# A helical minibinder against a bacterial cytochrome c

The site on this cytochrome c, from a Gammaproteobacteria bacterium, posed a problem of mixed chemistry. A tryptophan and several small aliphatic residues lay among arginines, glutamines and a glutamate, so a binder had to cover nonpolar surface while accommodating the charges beside it.

Target sequence: MIGRLLLCAIFVASAGCGQSELELGERIYLQGHGADARLDYRQGPPWLARAGQGCAVCHGREGQGRIVQAGTLTGAAPALTSDVLKARGYDKQSLRRAIADGLDPSGREFSYYMPRWILSDGEMRALQRYLETL

Starting binder, 68 residues: QSALEELKKNNPEDYRAILFFYYMFREFKKEEAKREGEDKDKEELEKEIFEEFLEMSKDFLEEIKKQQ

Backbone model:
């Protein structure tokens, strides 16, 4: 009789299990949390994994980048806005290599401070989709 | 912090890396507080941020001592 109510309940449960790709990308960027668990990385500073922080700690909540100076220490995280990434020569493949392997488009290595993140193909796609909105 | 002083002496590269992250984290937290409209004074906010960083760093600092 009211099998349509069960379909609505199933649809709601399915929607709760199927987070949008942009929502997953945002969570990765802001919080460092993948589809099922906090992200890990193959190389990078060990304290970052424990802090539960994503890309935004260094690159800014809106991808604006950051420069820090503390006495003789100077550090920088470049901007990640879509216009800057395009201007620097990134495409989907080179951005994957940057995030996972720490390589710029010319194949030069980033510093130790930029983690080499371990992402599934779905998580990488989600993060890159989110970066396009910045 | 005796663990941070040992790190500075024994492994200055790791010490510079944790300073780098601390200053990135501090600026991130200050931006977050401004975005949320907090009206704490500057010294109180920076103290809270430093204490949060120390709490996050406890296990890392213990691991460094084991590896050293």
């Amino acid at each position: 009789m009211i099998g349509r109510l069960l379909l609505c309940a199933i649809f709601v449960a399915s929607a709760g299990c199927g987070q949008s790709e942009l929502e997953l990308g945002e969570r990765i960027y802001l919080q460092g949390h993948g589809a099922d668990a906090r992200l890990d990385y193959r190389q990078g500073p060990p304290w970052l994994a424990r802090a539960g922080q994503g890309c935004a700690v260094c690159h800014g909540r809106e991808g604006q980048g950051r420069i820090v100076q503390a006495g003789t220490l100077t550090g920088a995280a470049p901007a990640l806005t879509s216009d800057v990434l395009k201007a620097r020569g990134y495409d989907k493949q080179s951005l994957r290599r940057a995030i996972a392997d720490g390589l710029d488009p010319s194949g030069r290595e980033f510093s130790y401070y930029m983690p080499r993140w371990i992402l599934s193909d779905g998580e990488m796609r989600a993060l890159q989709r989110y970066l396009e909105t910045l | 912090q005796s663990a941070l002083e040992e790190l500075k002496k024994n492994n200055p590269e790791d010490y510079r890396a944790i300073l780098f992250f601390y200053y990135m984290f501090r600026e991130f937290k200050k931006e977050e507080a401004k975005r949320e409209g907090e009206d704490k004074d500057k010294e109180e906010l920076e103290k809270e941020i430093f204490e949060e960083f120390l709490e996050m760093s406890k296990d890392f600092l213990e691991e460094i001592k084991k590896q050293q």

All structures and outcomes here were computed predictions, and no binding was tested experimentally. The binder met the target with its second and third helices. Each variant was made from the working design, the best up to that point, and compared with it.

## The nonpolar face of the helices

The first variant combined Phe28→Val, Glu31→Asn and Phe60→Tyr. Phe28 had rested on target Ala56 and Val57, Glu31 had paired with target Arg66, and Phe60 had covered target Pro46 and Trp47. The set was predicted to be very harmful. The binder could no longer be placed reliably, so there were no contacts to explain the result.

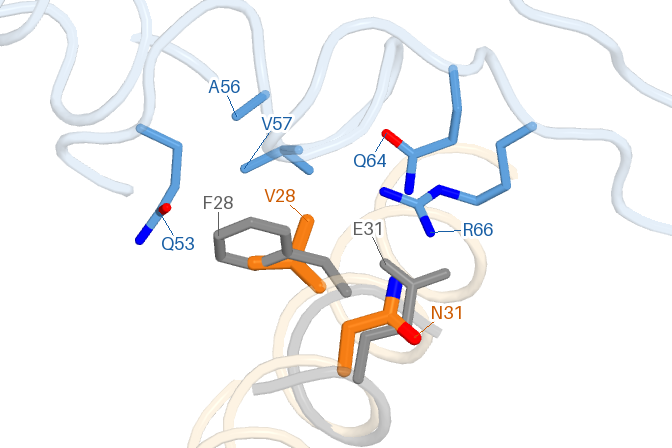
Phe28→Val and Glu31→Asn overlaid on the earlier pose near target Ala56, Val57 and Arg66, with old side chains gray, new ones orange and target residues blue. Throughout, dashed lines are the polar contacts of just the one model drawn; only those that persist from model to model count as bonds in the text.

Next came Phe20→Gly, Met24→Phe and Phe60→Met. Phe20 had touched target Gly75 and Tyr113, Met24 had sat among target Cys58, Arg66, Val68, Ala76 and Ala77, and Phe60 had lain on target Pro46 and Trp47. Far superior by the score, this variant became the working design. Phe24 kept the methionine's partners and added target Gly75, Met60 met target Trp47 and Ala51, and Gly20 only grazed target Val68. The ring at 24 may have filled its niche better, though no mutation could be credited alone.

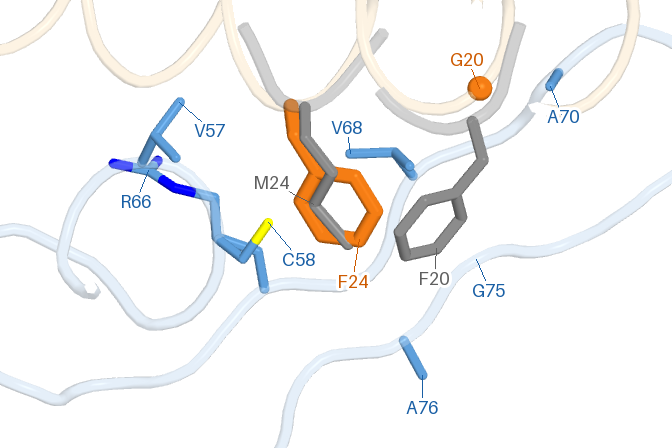
Met24→Phe and Phe20→Gly with target Cys58, Arg66, Val68 and Gly75.

Gly20→Ile then put a side chain where the glycine had scarcely reached target Val68. The mutation was predicted to be helpful and was carried forward. Ile20 settled against target Leu73, as did binder Arg16, and binder Asp14 gained a hydrogen bond to target Trp47. A compact branched group probably covered nonpolar surface that glycine had left open.

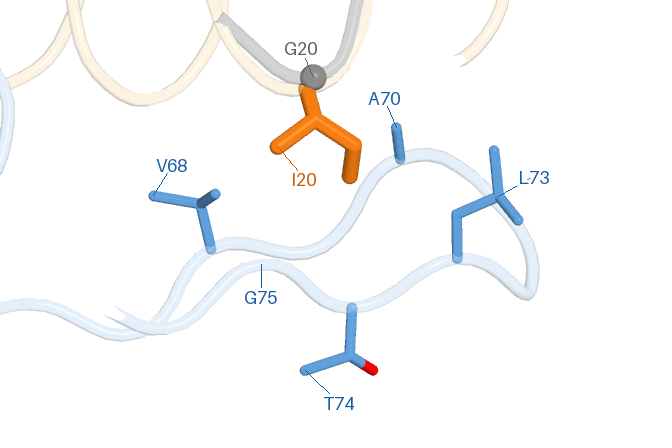
Gly20→Ile beside target Val68, Ala70 and Leu73.

## Around the target's Trp47 and Ala51

Ile18→Tyr replaced one of the side chains lying against target Trp47. It was far inferior by the score. The tyrosine still touched the indole, but binder Asp14 moved its hydrogen bond from there to target Tyr112, and the third helix lost contacts with target Pro46 and Arg50. The larger ring may have shifted how the binder sat.

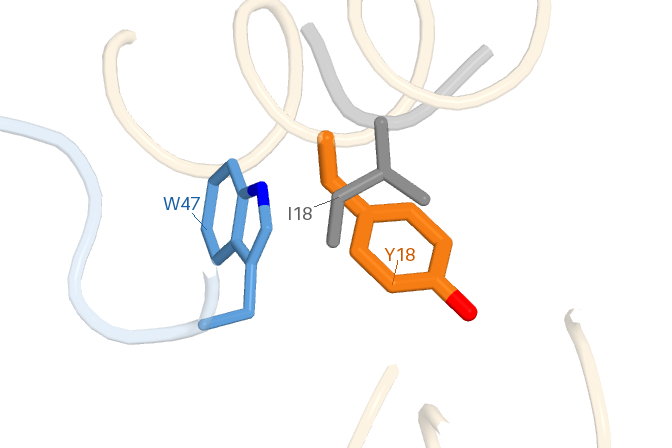
Ile18→Tyr next to target Trp47.

Met60→Gly removed the side chain spanning target Trp47 and Ala51, and was predicted to be harmful. Glycine made only glancing contact with target Trp47 and Arg50, while binder Ala17 and Phe21 also came away from the tryptophan. Methionine therefore seemed to support a whole cluster around the indole, and glycine may also have loosened the helix.

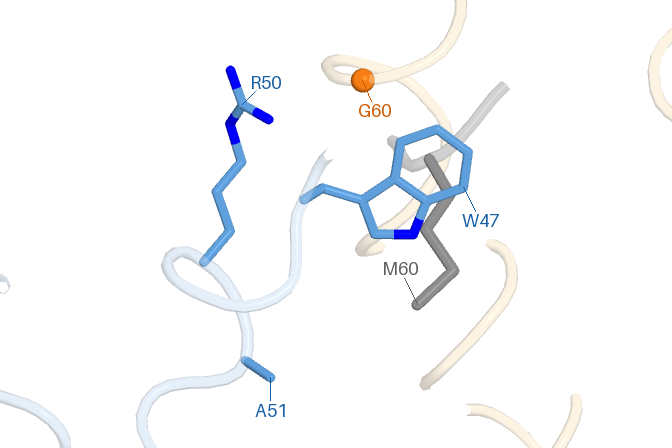
Met60→Gly with target Trp47, Arg50 and Ala51.

Glu52→Lys, Met56→Val and Ile64→Leu all fell on the third helix. Glu52 had no lasting partner, Met56 had touched target Ala51, and Ile64 had touched target Trp47. By the score, the combination was much inferior. All three positions kept their contact patterns, although binder Asp14 lost its bond to target Trp47. That change hardly accounted for so large a drop.

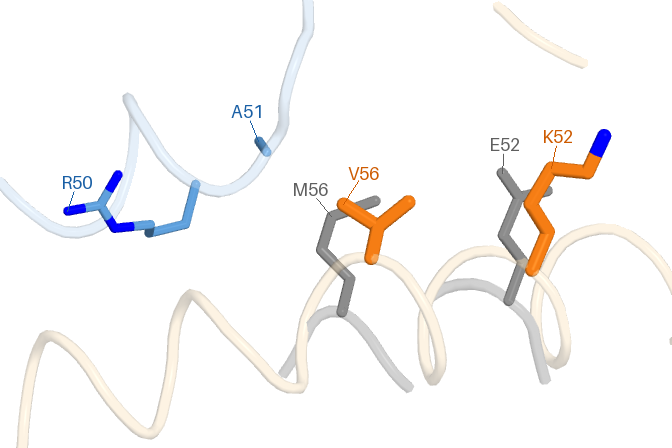
Met56→Val and Glu52→Lys, shown with target Arg50 and Ala51.

Another variant carried Ala17→Ser, Tyr23→Glu and Phe28→Tyr. On the target, Ala17 had contacted Trp47 and Tyr113, Tyr23 had covered Val68 and Ala70, and Phe28 had covered Ala56 and Val57. Together they were predicted to be strongly harmful. Those contacts survived, Ser17 hydrogen-bonded to target Trp47 as binder Asp14 let go, and Tyr28 reached target Arg61. Placing three more polar groups against largely nonpolar surface probably carried a cost in shedding water.

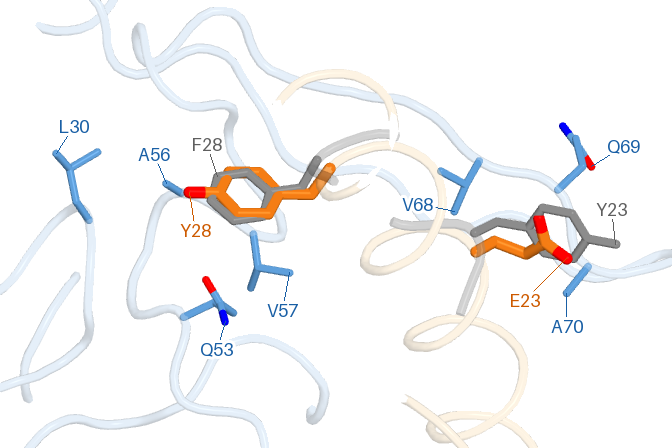
Phe28→Tyr and Tyr23→Glu with target Ala56, Val57, Val68 and Ala70.

Ile64→Leu was also tried alone, at its contact with target Trp47. This variant was inferior by the score. Leucine still met the indole, but binder Asp14 and Ala17 lost their hold on it, suggesting that even side-chain branching mattered here. The loss was smaller than in the earlier triple, so the mutations at 52 or 56 had probably added to that one.

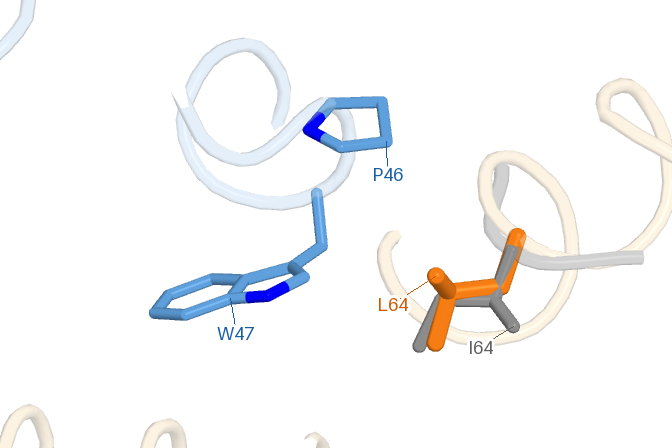
Ile64→Leu beside target Pro46 and Trp47.

## The charged loop and neighbouring strands

Glu31→Arg reversed a charge that had formed a salt bridge with target Arg66 and a hydrogen bond with target Gln64, while lying near the like charge of target Glu62. The reversal was predicted to be harmful. Arg31 paired with Glu62 but now faced the positive Arg66, which suggested that the original pairing was the more valuable.

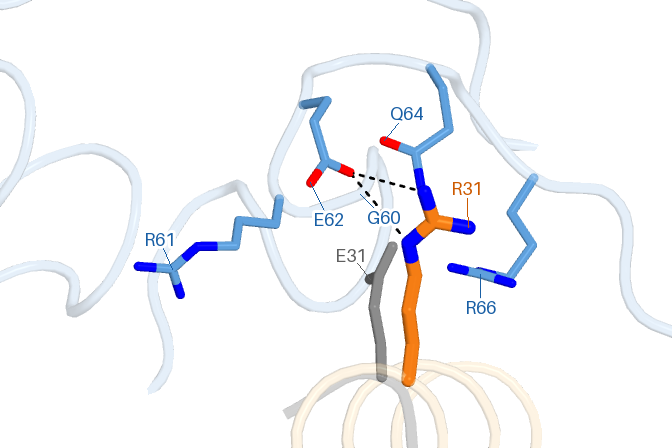
Glu31→Arg among target Glu62, Gln64 and Arg66.

Ile18→Tyr returned alongside Phe25→Tyr and Glu27→Lys. Ile18 had leaned on target Trp47, Phe25 on target Gln53 and Val57, and Glu27 on target Arg66. The result was far inferior by the score. Both tyrosines retained those partners, whereas Lys27 merely brushed target Arg66, Ile67 and Val68. Charge repulsion was plausible, but Tyr18 had caused a large loss by itself, leaving the other two mutations unresolved.

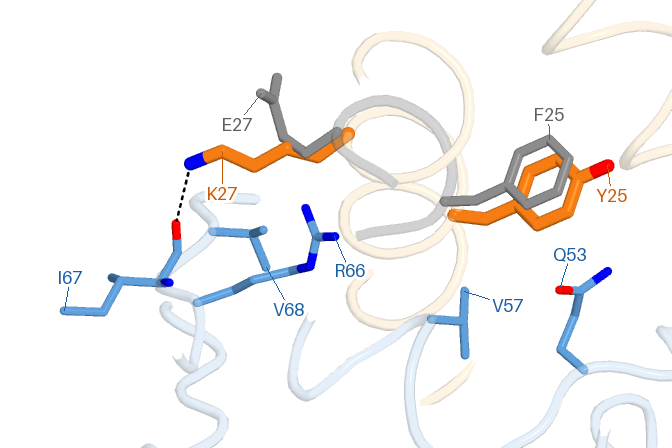
Phe25→Tyr and Glu27→Lys with target Gln53, Val57 and Arg66.

Ile20→Phe, Phe24→Lys and Phe28→Tyr altered successive turns of the second helix. The old residues had touched, respectively, target Leu73, the niche around target Cys58 and Val68, and target Ala56 and Val57. This trio was predicted to be severely harmful, and no dependable binding arrangement emerged. Lysine in a mostly nonpolar niche beside target Arg66 was a likely culprit, though it was not tested alone.

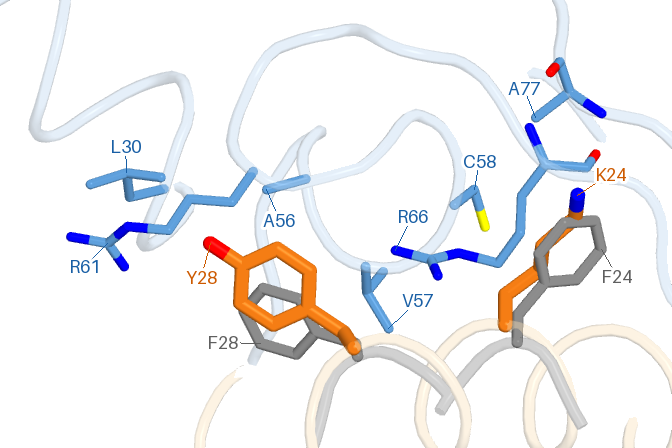
Phe24→Lys and Phe28→Tyr overlaid on the earlier pose near target Val57, Cys58 and Arg66.

On its own, Tyr23→Glu exchanged the ring over target Val68 and Ala70 for an acid. By the score it was inferior. Glutamate reached both residues and target Gln69 too, but a carboxylate was presumably a poorer cover for aliphatic groups than an aromatic face.

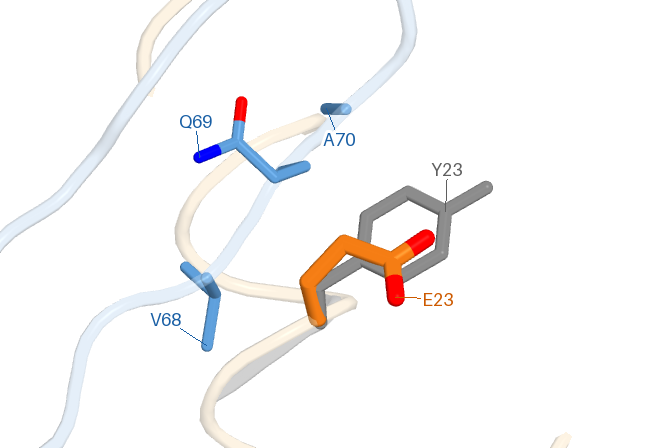
Tyr23→Glu against target Val68, Gln69 and Ala70.

Ile20→Tyr introduced a ring at the contact with target Leu73. It was predicted to be very harmful. Tyr20 extended to target Thr74, Gly75 and Tyr113, yet the binder lost its hydrogen bonds to target Trp47 and Gln64. Extra bulk seemed to gain local contact at the expense of the wider fit.

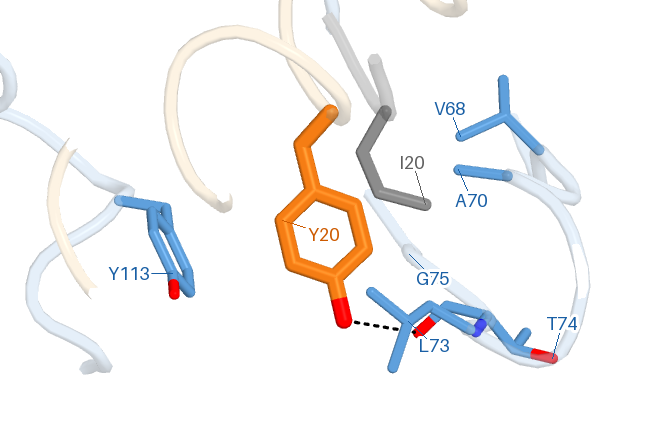
Ile20→Tyr with target Leu73, Thr74, Gly75 and Tyr113.

Glu31→Asp, Met56→Val and Asp59→Glu changed side-chain lengths while preserving charge. Glu31 had engaged target Gln64 and Arg66, Met56 target Ala51, and Asp59 target Arg50. The variant proved much inferior by the score. Asp31 kept the salt bridge but missed Gln64, and the other two held their partners. Shorter reach at 31 could have contributed, as could valine's poor helix-forming tendency.

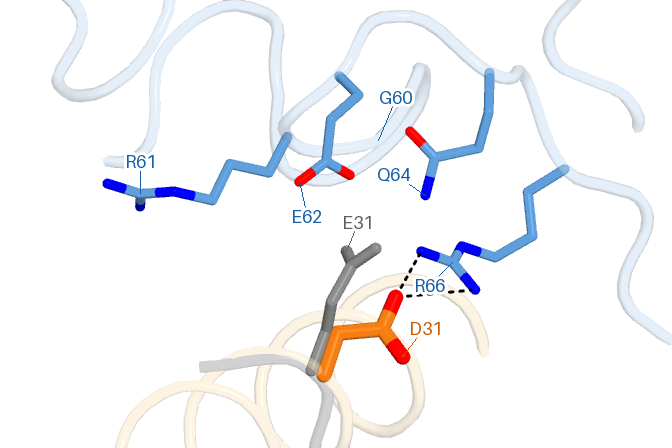
Glu31→Asp near target Glu62, Gln64 and Arg66.

Ile20→Leu, Glu27→Leu and Phe28→Leu replaced the residues on target Leu73, on target Arg66, and on target Ala56 and Val57. The three leucines were predicted to be highly harmful. All those contacts persisted, and Leu20 added target Val68, Thr74 and Gly75, so the contacts offered no clear explanation. Losing an acid beside arginine, or the broad ring at 28, may have mattered.

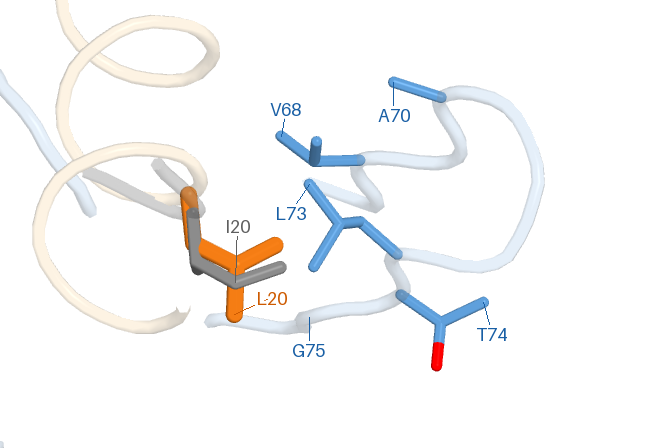
Ile20→Leu with target Val68, Leu73, Thr74 and Gly75.

Ala17→Thr was combined with Glu31→Lys and Glu63→Arg. Ala17 had fitted against target Trp47 and Tyr113, while Glu31 and Glu63 had formed salt bridges with target Arg66 and Arg50, respectively. This variant was far inferior by the score. Both bridges gave way to neighbouring positive charges, and Thr17 left Trp47 for target Gly44 and Pro45. Repulsion was a likely cause, although its share could not be separated from that of the threonine.

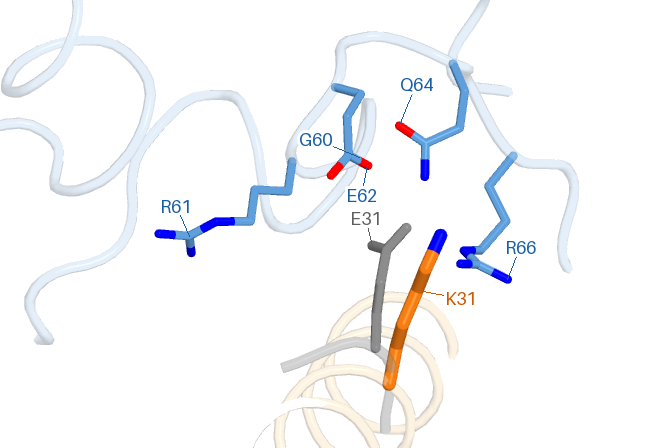
Glu31→Lys among target Arg61, Glu62, Gln64 and Arg66.

## The whole interface

The best design was the working design reached with Gly20→Ile. It differed from the start by Phe20→Ile, Met24→Phe and Phe60→Met, was far superior to it by the score, and had a confidently predicted interface.

Final sequence: QSALEELKKNNPEDYRAILIFYYFFREFKKEEAKREGEDKDKEELEKEIFEEFLEMSKDMLEEIKKQQ

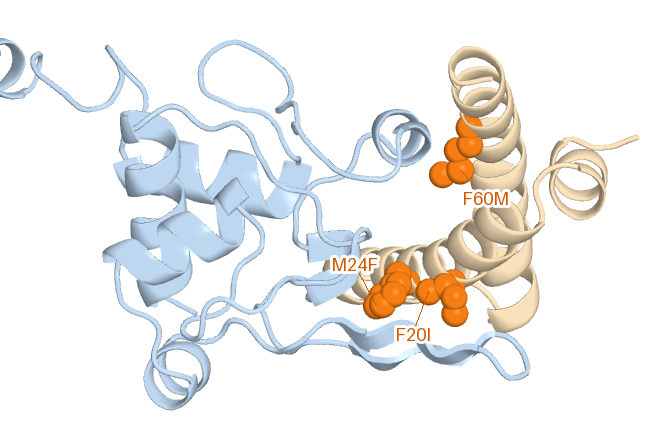
The final complex, with the target pale blue, the binder pale orange and side chains that differ from the start as orange spheres.

The predictions favored a nonpolar face on the binder's second helix, with Phe24 in the niche by target Cys58 and Val68, Tyr23 over target Val68 and Ala70, and Phe21, Phe25 and Phe28 around target Val57. Of these rings, only Tyr23 was tested alone. At position 20, mid-sized isoleucine against target Leu73 was preferred to both glycine and tyrosine.

Around target Trp47, they favored the binder's nonaromatic Ile18, Met60 and Ile64, accompanied by a small Ala17 and a hydrogen bond from Asp14 that many poorer variants lost. Acids suited the target's arginines, most clearly binder Glu31 opposite Arg66, and less certainly binder Glu63 opposite Arg50. The predictions argued against tyrosine at 18 or 20, glycine at 60, leucine at 64, charges on the nonpolar face, and positive side chains facing those arginines.